# A nanobody against a Uma2 family endonuclease

A tryptophan on one of the target's strands offers a binder a broad aromatic face, with hydrophobic side chains around it and arginine-rich helices nearby. The target is a Uma2 family endonuclease from an unclassified Moorena, possibly a single domain of it, and the binder is a nanobody. Nothing here is measured in the laboratory: every structure and every effect on binding is a computed prediction.

Target sequence: MPRLPIYSRLGVPEIWCYDSGKLTIYLLQEGEYVEQAKSRVFPELPIQELPSLIERHRADGRRAIRRTVRDWARNYF

Starting nanobody: QVQLVESGGGLVQPGGSLRLSCAASGFTMANHILSWVRQAPGEGFEWVSSISSSGFEFDGDSAKGRFTTSRDDAKNTLYLQMSNLQPEDTGVYYCATIIIDPDGGLIISWGQGTQVTVSS

Predicted starting complex, target first:
């Protein structure tokens, strides 16, 4: 299954990882990443809407997913 | 390459003021939401504020009434004006944004932080 790339640098406060229909957020705590339910950096963004958007458009291909994520982002940015 | 560089931190006495800057490069800041986040020694990360692409500010509890977040998209720079600083405001302050890559992925870009120390 293809993954959407979610990149982060070592030492950053928060990482978003999307895999197999699940969005997982990791927050850096004392040198270790700890799983969180919500973003602490962008608490105003409903990022847990993304899994259903992505999976709804998976059969339509990567370009359709890209367009949907971009349009979703525009509603909240 | 996308880069965020915070500056303006320093040592200040209680009740003092500081203005932090976050210089963005490698992308145009317009149309991006940006946040300020801080971490005190031995503590978790605390959201300070966010500012929408249209300039609407969302403040965390620690920022309300004391901090103002602004953006100057022409200078590709985010600001945090802090006033009435207290020892509890001591920490490293980071700016962050979300980059939407051409493939539809979301990438969080972070600065390395700037130290703010409030002590007498």
């Amino acid at each position: 299954m293809p993954r959407l790339p979610i990149y982060s640098r070592l030492g950053v406060p928060e990482i978003w990882c999307y895999d197999s229909g699940k969005l997982t957020i990791y927050l850096l705590q004392e040198g270790e990443y700890v799983e969180q339910a919500k973003s602490r950096v962008f608490p105003e963004l409903p990022i847990q809407e993304l899994p259903s958007l992505i999976e709804r458009h998976r059969a339509d291909g990567r370009r359709a997913i890209r367009r949907t994520v971009r349009d979703w982002a525009r509603n909240y940015f | 390459q996308v880069q965020l560089v915070e500056s303006g931190g320093g040592l200040v006495q209680p009740g003092g003021s500081l203005r932090l800057s976050c210089a963005a490069s490698g992308f145009t800041m317009a149309n991006h939401i940006l946040s300020w986040v801080r971490q005190a020694p031995g503590e978790g990360f605390e959201w300070v504020s966010s500012i929408s692409s249209s300039g609407f500010e969302f403040d965390g509890d620690s920022a309300k009434g004391r901090f103002t977040t602004s953006r100057d998209d022409a200078k590709n720079t985010l600001y945090l004006q802090m006033s009435n600083l207290q020892p509890e405001d001591t920490g490293v302050y980071y700016c962050a944004t979300i980059i939407i890559d051409p493939d539809g992925g979301l990438i969080i870009s972070w600065g390395q932080g700037t130290q703010v120390t409030v002590s007498s």

Residues are numbered sequentially along each chain, without an antibody numbering scheme. The tryptophan is target W16, and the binder's CDR3 loop initially meets it with I98, L106 and I108. Each step edits the parent, meaning the best design so far, and is compared with it.

## CDR3 and CDR1 around target W16 and F42

Step 1 makes two CDR3 edits, D to E at position 103 and L to F at position 106. In the parent, D103 only grazes target R62 and R66, while L106 rests against target W16 and V69. The variant ranks worse. It has no reliable binding pose, so there are no new contacts to read, and this step alone cannot separate the edits.

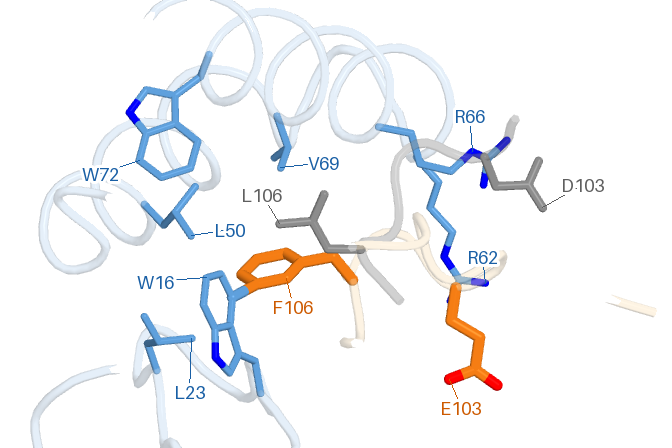
The edits at 103 and 106 near target W16, R62, R66 and V69, with old side chains in gray, new ones in orange and target residues in blue. Here and below, any dashes link polar atoms that lie close in one sampled model; the text goes by what most predictions agree on, which may be fewer bonds.

Step 2 takes L to F at position 106 alone, again replacing the leucine that lies on target W16 and V69. This too is disfavored by the calculation, and the pose is uncertain. The phenylalanine is therefore enough to cause a setback, perhaps because a rigid ring fits poorly where leucine sits.

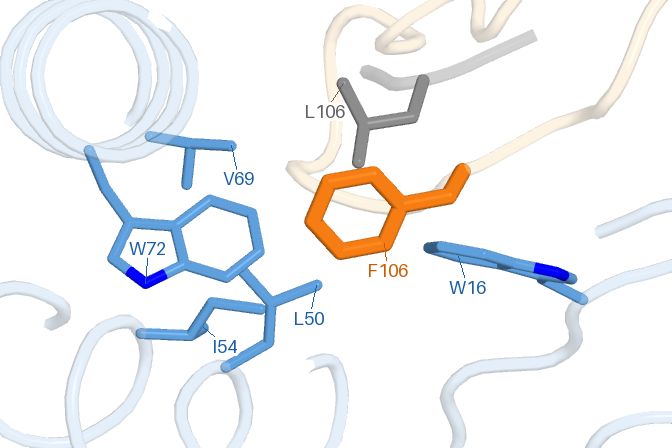
L to F at position 106, with target W16, L50, I54, V69 and W72.

Step 3 tries L to I at position 106, keeping the size of the side chain on target W16 and V69 but moving its branch point. The edit is predicted to impair binding, and no dependable pose emerges. In this parent, shape seems to matter as well as volume.

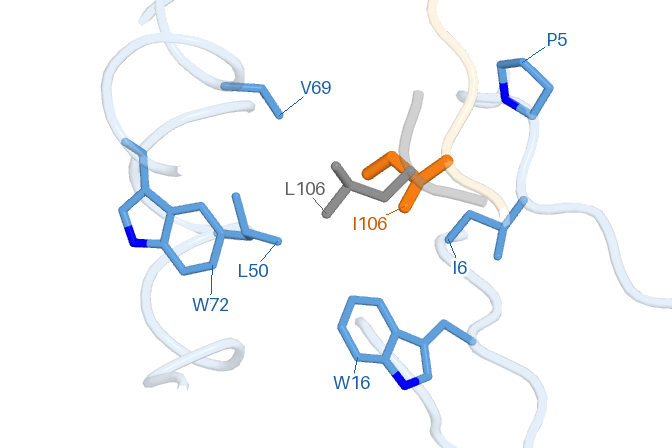
L to I at position 106, with target W16, L50, V69 and W72.

Step 4 moves to CDR1 with I to V at position 33. The isoleucine lies against target F42, E44 and F77. Predicted affinity decreases, and the binder's placement becomes uncertain. Valine is one carbon shorter and may cover the two phenylalanines less well.

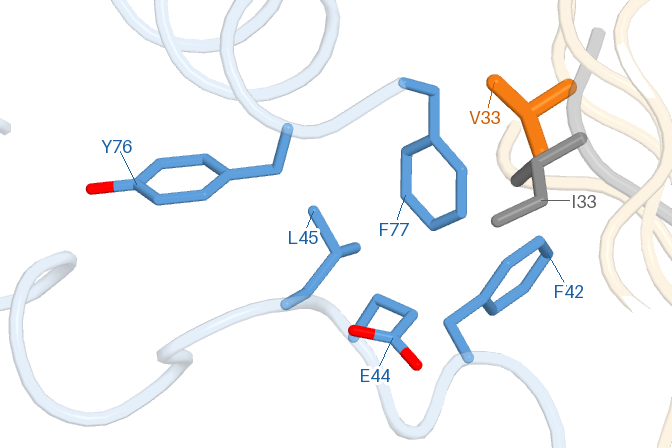
I to V at position 33, with target F42, E44 and F77.

Step 5 combines L to I at position 106 with I to L at position 108. Both old residues touch target W16, and L106 also touches V69. The pair is strongly favored by the calculation and becomes the parent. The pose shifts: I106 now meets target W16, Y18, L23, L50 and I54, while L108 spans target E14, W16, V41 and F42.

Elsewhere, binder N31 gains contact with target R70, and binder S52 and F58 with target F77. Binder S53 and I98 lose their contacts with F77, and binder P102 loses its backbone hydrogen bond to target R66. The likely benefit is fuller hydrophobic packing around W16. Since I106 alone ranks worse, its value appears to depend on its neighbor, although L108 is never tested alone.

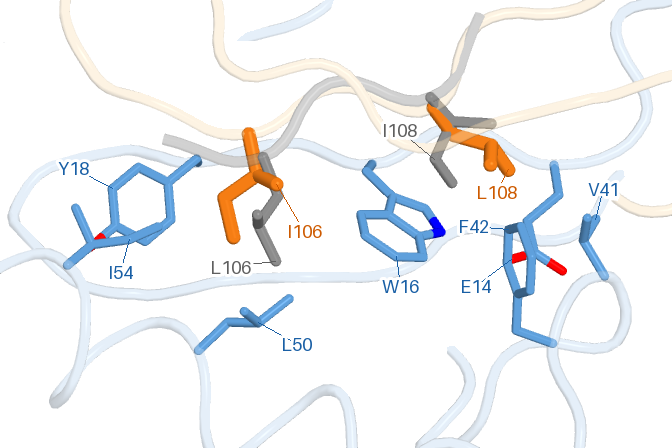
The edits at 106 and 108, with target E14, W16, Y18, V41, F42, L50 and I54.

## The helices and the edges of the site

Step 6 pairs I to V at position 100 with I to H at position 107, both in CDR3. I100 sits against target I65, R66 and V69, whereas I107 has no consistent partner. Predicted affinity increases greatly, and both edits are carried forward. V100 keeps those helix contacts and adds a backbone hydrogen bond to target R62, while H107 just brushes target W16. A smaller side chain at 100 may let the backbone approach the helix, but neither edit can be credited separately.

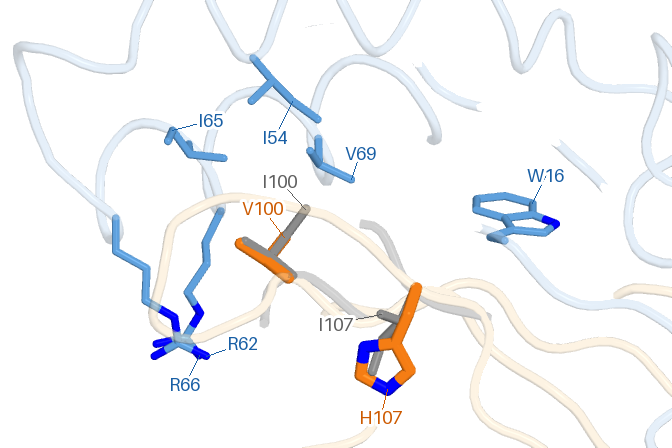
The edits at 100 and 107, with target W16, R62, I65, R66 and V69.

Step 7 brings S to E at position 53 in CDR2 and G to F at position 105 in CDR3. S53 now hydrogen-bonds to target R74, and G105 lightly touches target Y18 and R58. The variant ranks far worse and has no trustworthy pose. A glutamate beside an arginine looks attractive on charge alone, but either new side chain could be responsible.

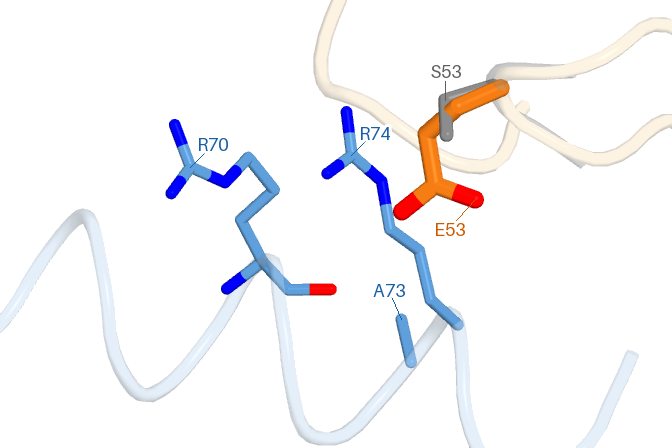
S to E at position 53, with target R70, A73 and R74.

Step 8 makes I to H at position 33 and T to P at position 97. I33 contacts target F42, L45 and F77, and T97, at the base of CDR3, skims F42. Together they are predicted to destabilize the complex severely, leaving the pose unresolved. Histidine brings polarity to a hydrophobic patch, while proline removes a backbone hydrogen-bond donor and restricts the chain. Either could account for the result.

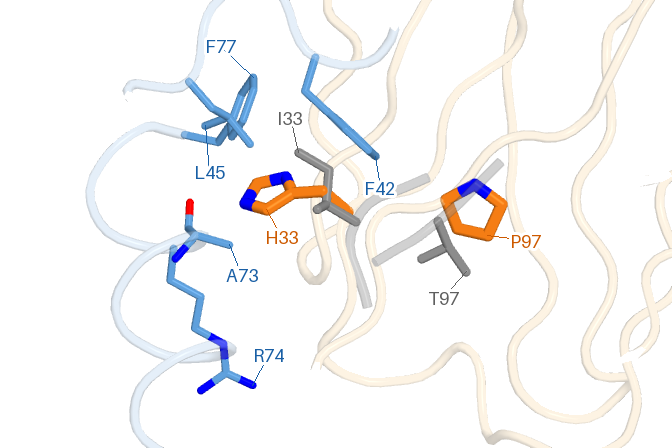
The edits at 33 and 97, with target F42, L45, A73 and F77.

Step 9 is M to I at position 29, a CDR1 residue with no lasting target contact. The ranking is essentially unchanged, and the parent stays. The isoleucine finds no steady partner either, as expected for a conservative edit outside the interface.

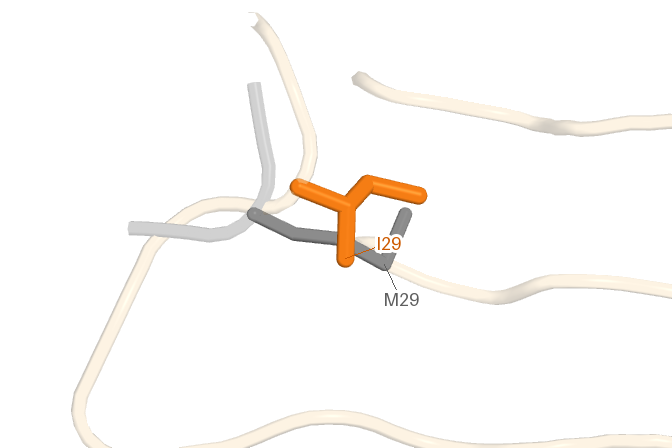
M to I at position 29, with no target residue close enough to be drawn.

Step 10 joins V to E at position 100 with L to Y at position 108. V100 lies on target I65, R66 and V69 and bonds to R62 through its backbone; L108 sits among target E14, W16, V41 and F42. The calculation strongly disfavors the pair and settles on no clear pose. Glutamate may be costly to bury against the helix, and tyrosine may crowd leucine's space, but their effects cannot be told apart.

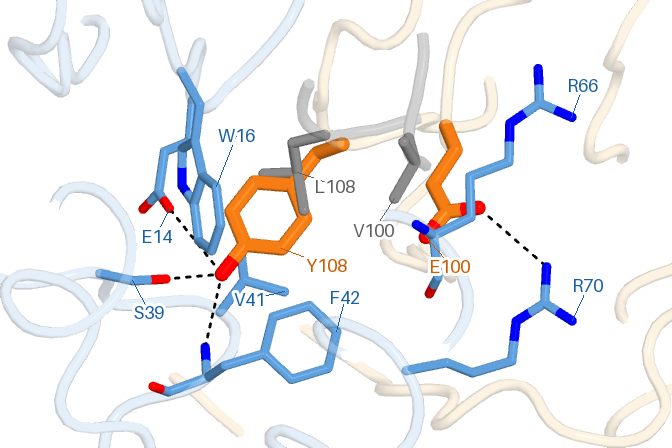
The edits at 100 and 108, with target E14, W16, V41, F42 and R66.

Step 11 tests G to F at position 105 by itself, where the glycine makes only glancing contact with target Y18 and R58. Predicted affinity stays about the same, and the edit is not kept. The ring does lie against both residues, so added contact need not bring a gain. Its tolerance here points to E53, alone or in combination, as the difficulty in step 7.

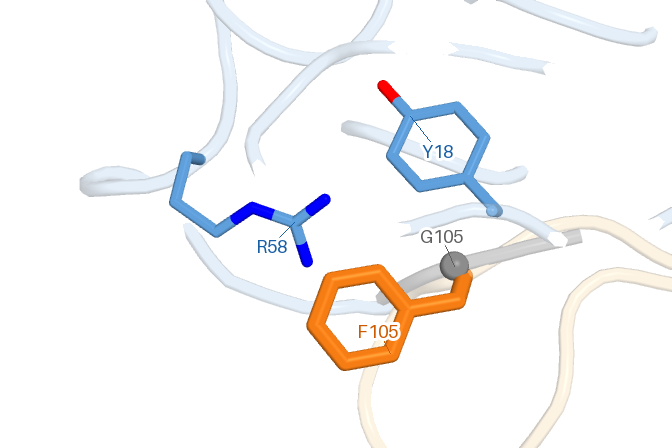
G to F at position 105, with target Y18 and R58.

## The V41–F42 loop and the neighboring strand

Step 12 makes S to L at position 35 in CDR1. The serine hydrogen-bonds to the backbone of target V41 and nestles against V41 and F42. The edit is predicted to impair binding sharply, and the model cannot place the binder with confidence. Leucine's side chain cannot form that hydrogen bond, which may leave a polar backbone group buried without a partner.

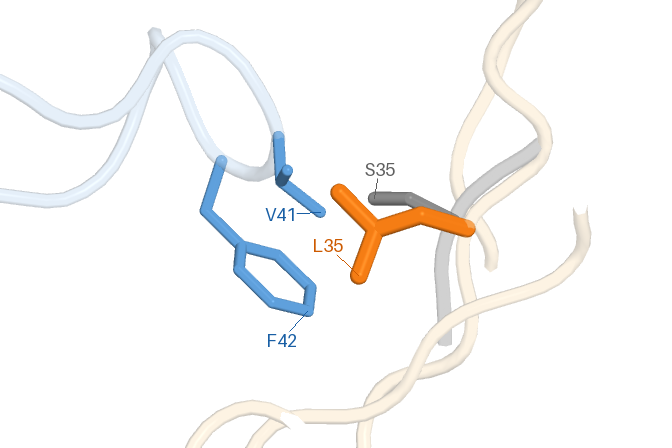
S to L at position 35, with target V41 and F42.

Step 13 combines N to S at position 31 with L to V at position 108. N31 leans on target R70, and L108 on target E14, W16, V41 and F42. Predicted affinity decreases steeply. S31 still reaches R70, but V108 retains only W16. The contacts suggest that valine is too short to bridge strand and loop, though a contribution from S31 cannot be excluded.

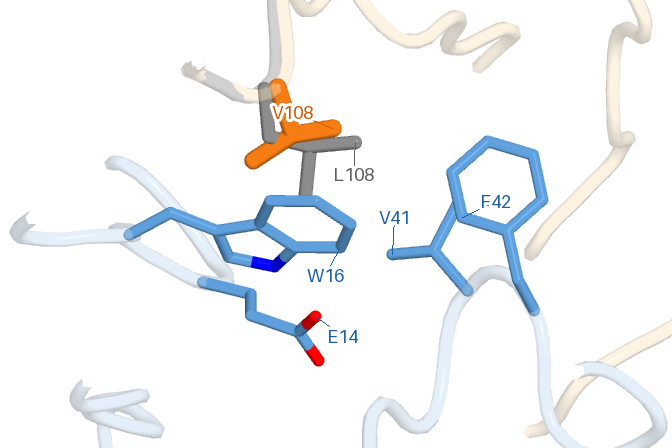
L to V at position 108, with target E14, W16, V41 and F42.

Step 14 introduces S to Y at position 35 and F to Y at position 56. S35 holds its hydrogen bond to the backbone of target V41, while F56 in CDR2 has only a faint contact with target F77. This design ranks far worse, with no convincing pose. A rigid tyrosine at 35 probably cannot put its hydroxyl where serine's was, although the edit at 56 may also matter.

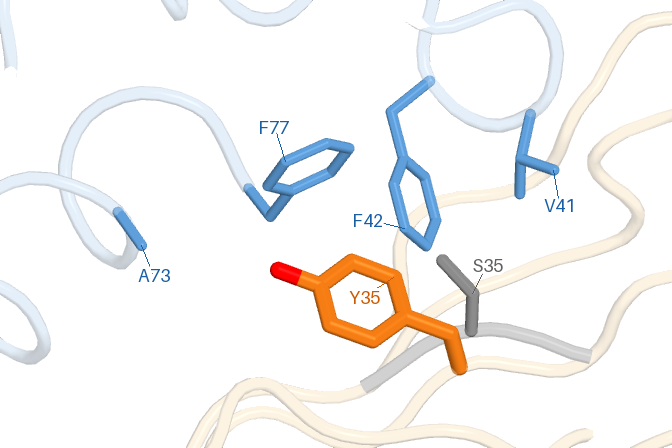
S to Y at position 35, with target V41, F42, A73 and F77.

Step 15 tries S to K at position 35, replacing the same serine against target V41 and F42. The calculation shows no clear preference, so the parent is retained. K35 keeps the backbone hydrogen bond and both packing partners, reaches target F77 and forms a salt bridge with target E44. Binder I33 gains target A73, binder I106 trades target L23 for V69, and binder V37 loses target V41. Size alone therefore cannot explain position 35. Flexible lysine can still supply the hydrogen bond, which seems to be the important feature.

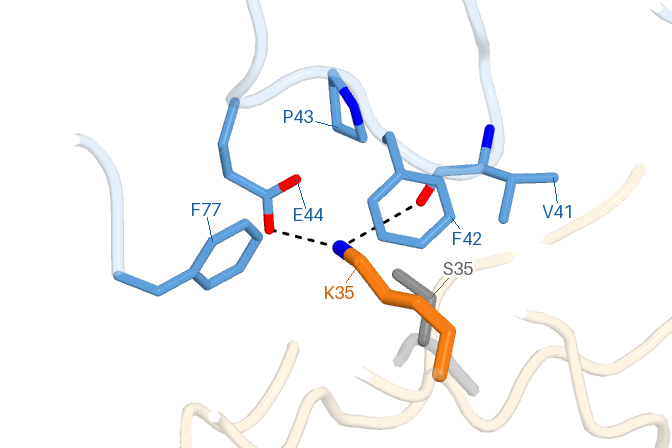
S to K at position 35, with target V41, F42, E44 and F77.

## From target Y18 and R58 across to R74

Step 16 is G to N at position 105, where the glycine scarcely reaches target Y18 and R58. The edit is predicted to improve binding and enters the parent. N105 rests on Y18 and hydrogen-bonds to R58, and binder F58 picks up a contact with target E44. Phenylalanine touches the same pair without benefit, so the amide's hydrogen bond to the arginine is the likely advantage.

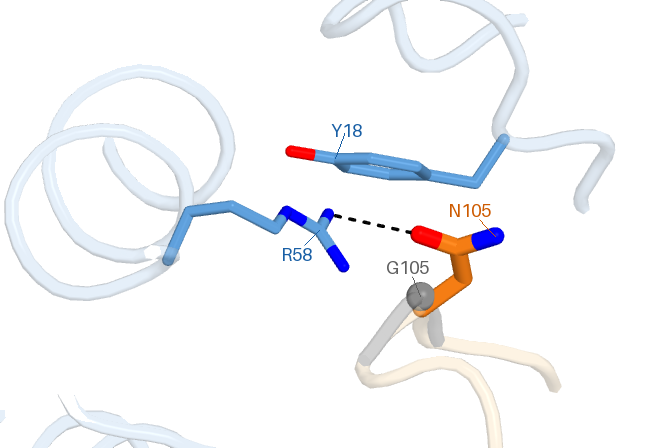
G to N at position 105, with target Y18 and R58.

Step 17 makes G to A at position 104 and L to Y at position 108. The backbone of G104 hydrogen-bonds to target R58, and L108 fills the space among target E14, W16, V41 and F42. The pair is heavily disfavored by the calculation and yields no secure pose. Tyrosine at 108 also features in step 10, which makes crowding plausible, but it is never tested alone. Alanine might also disturb a turn that needs glycine's flexibility.

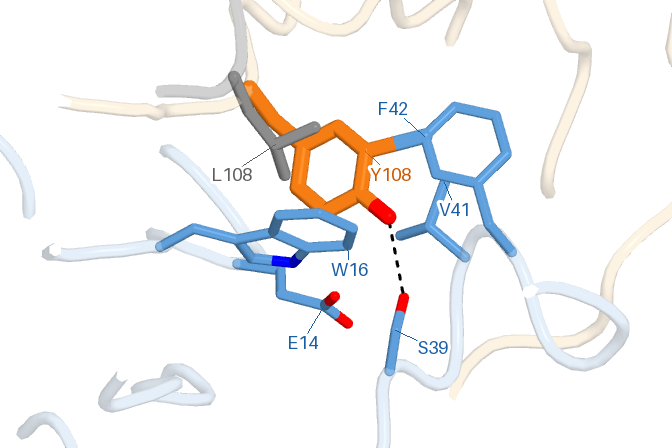
L to Y at position 108, with target E14, W16, V41 and F42.

Step 18 tests I to T at position 98, in CDR3, where the isoleucine touches both target W16 and F42. The complex is predicted to be greatly destabilized. T98 keeps W16 but loses F42, and binder F58 loses target E44. Threonine is branched like isoleucine but shorter and polar, so it probably fills the space between the aromatic rings poorly.

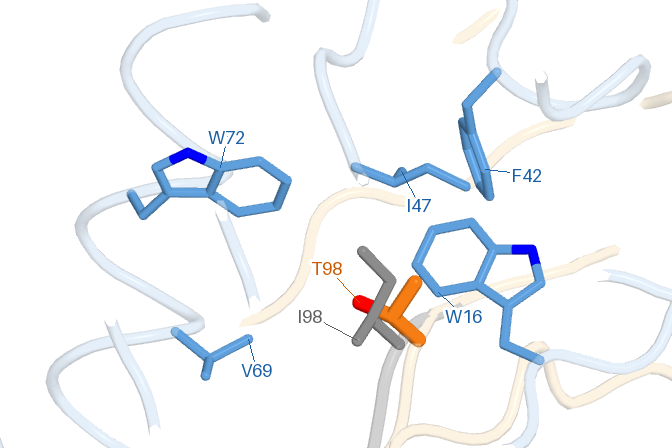
I to T at position 98, with target W16, F42, I47 and V69.

Step 19 makes S to D at position 53, where the serine in this parent is only just in contact with target R74. The edit is predicted to stabilize the complex and is kept. D53 lies against R74 and forms a salt bridge with it. Binder N31 gains a backbone hydrogen bond to target R66, binder H32 both packs against and hydrogen-bonds to R66, and binder V100 loses target V69. Charge pairing is the likely benefit. Aspartate's shorter reach may suit the site better than glutamate's, though step 7 involves a second edit and a different parent.

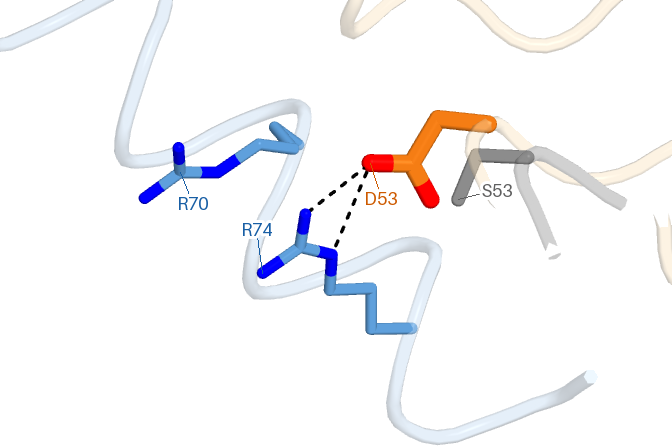
S to D at position 53, with target R70 and R74.

## The whole interface

The design from step 19 is the best overall and ranks far better than the start, with a confidently predicted interface. It carries D53, V100, N105, I106, H107 and L108.

Final nanobody: QVQLVESGGGLVQPGGSLRLSCAASGFTMANHILSWVRQAPGEGFEWVSSISDSGFEFDGDSAKGRFTTSRDDAKNTLYLQMSNLQPEDTGVYYCATIIVDPDGNIHLSWGQGTQVTVSS

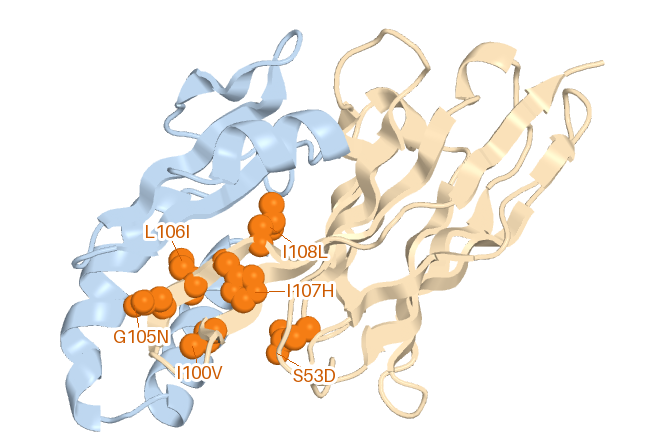
The final complex, with the target in pale blue, the binder in pale orange and side chains that differ from the start as orange spheres.

The predictions favor an aliphatic core around target W16 and F42. Binder I98 and L108 each bridge those rings, I106 extends toward target Y18, L50 and I54 when paired with L108, and I33 covers F42 and target F77. Binder V100 sits against target I65 and R66. Framework residues V37, F45, W47 and W110, which are never edited, support the interface along target P13, E14, V41 and P43.

Around that core, the calculations favor well-placed polar groups: a hydrogen-bond donor at binder position 35 for the backbone of target V41, asparagine at 105 for target R58, and aspartate at 53 for target R74. The CDR3 backbone also bonds to target R58, R62 and R66.

The predictions argue against shorter or more polar side chains at binder positions 33 and 98, leucine at 35 and, in the starting pose, phenylalanine at 106. With less certainty, because these come only in paired edits, they also caution against valine or tyrosine at 108, tyrosine at 35, and glutamate at 53 or 100.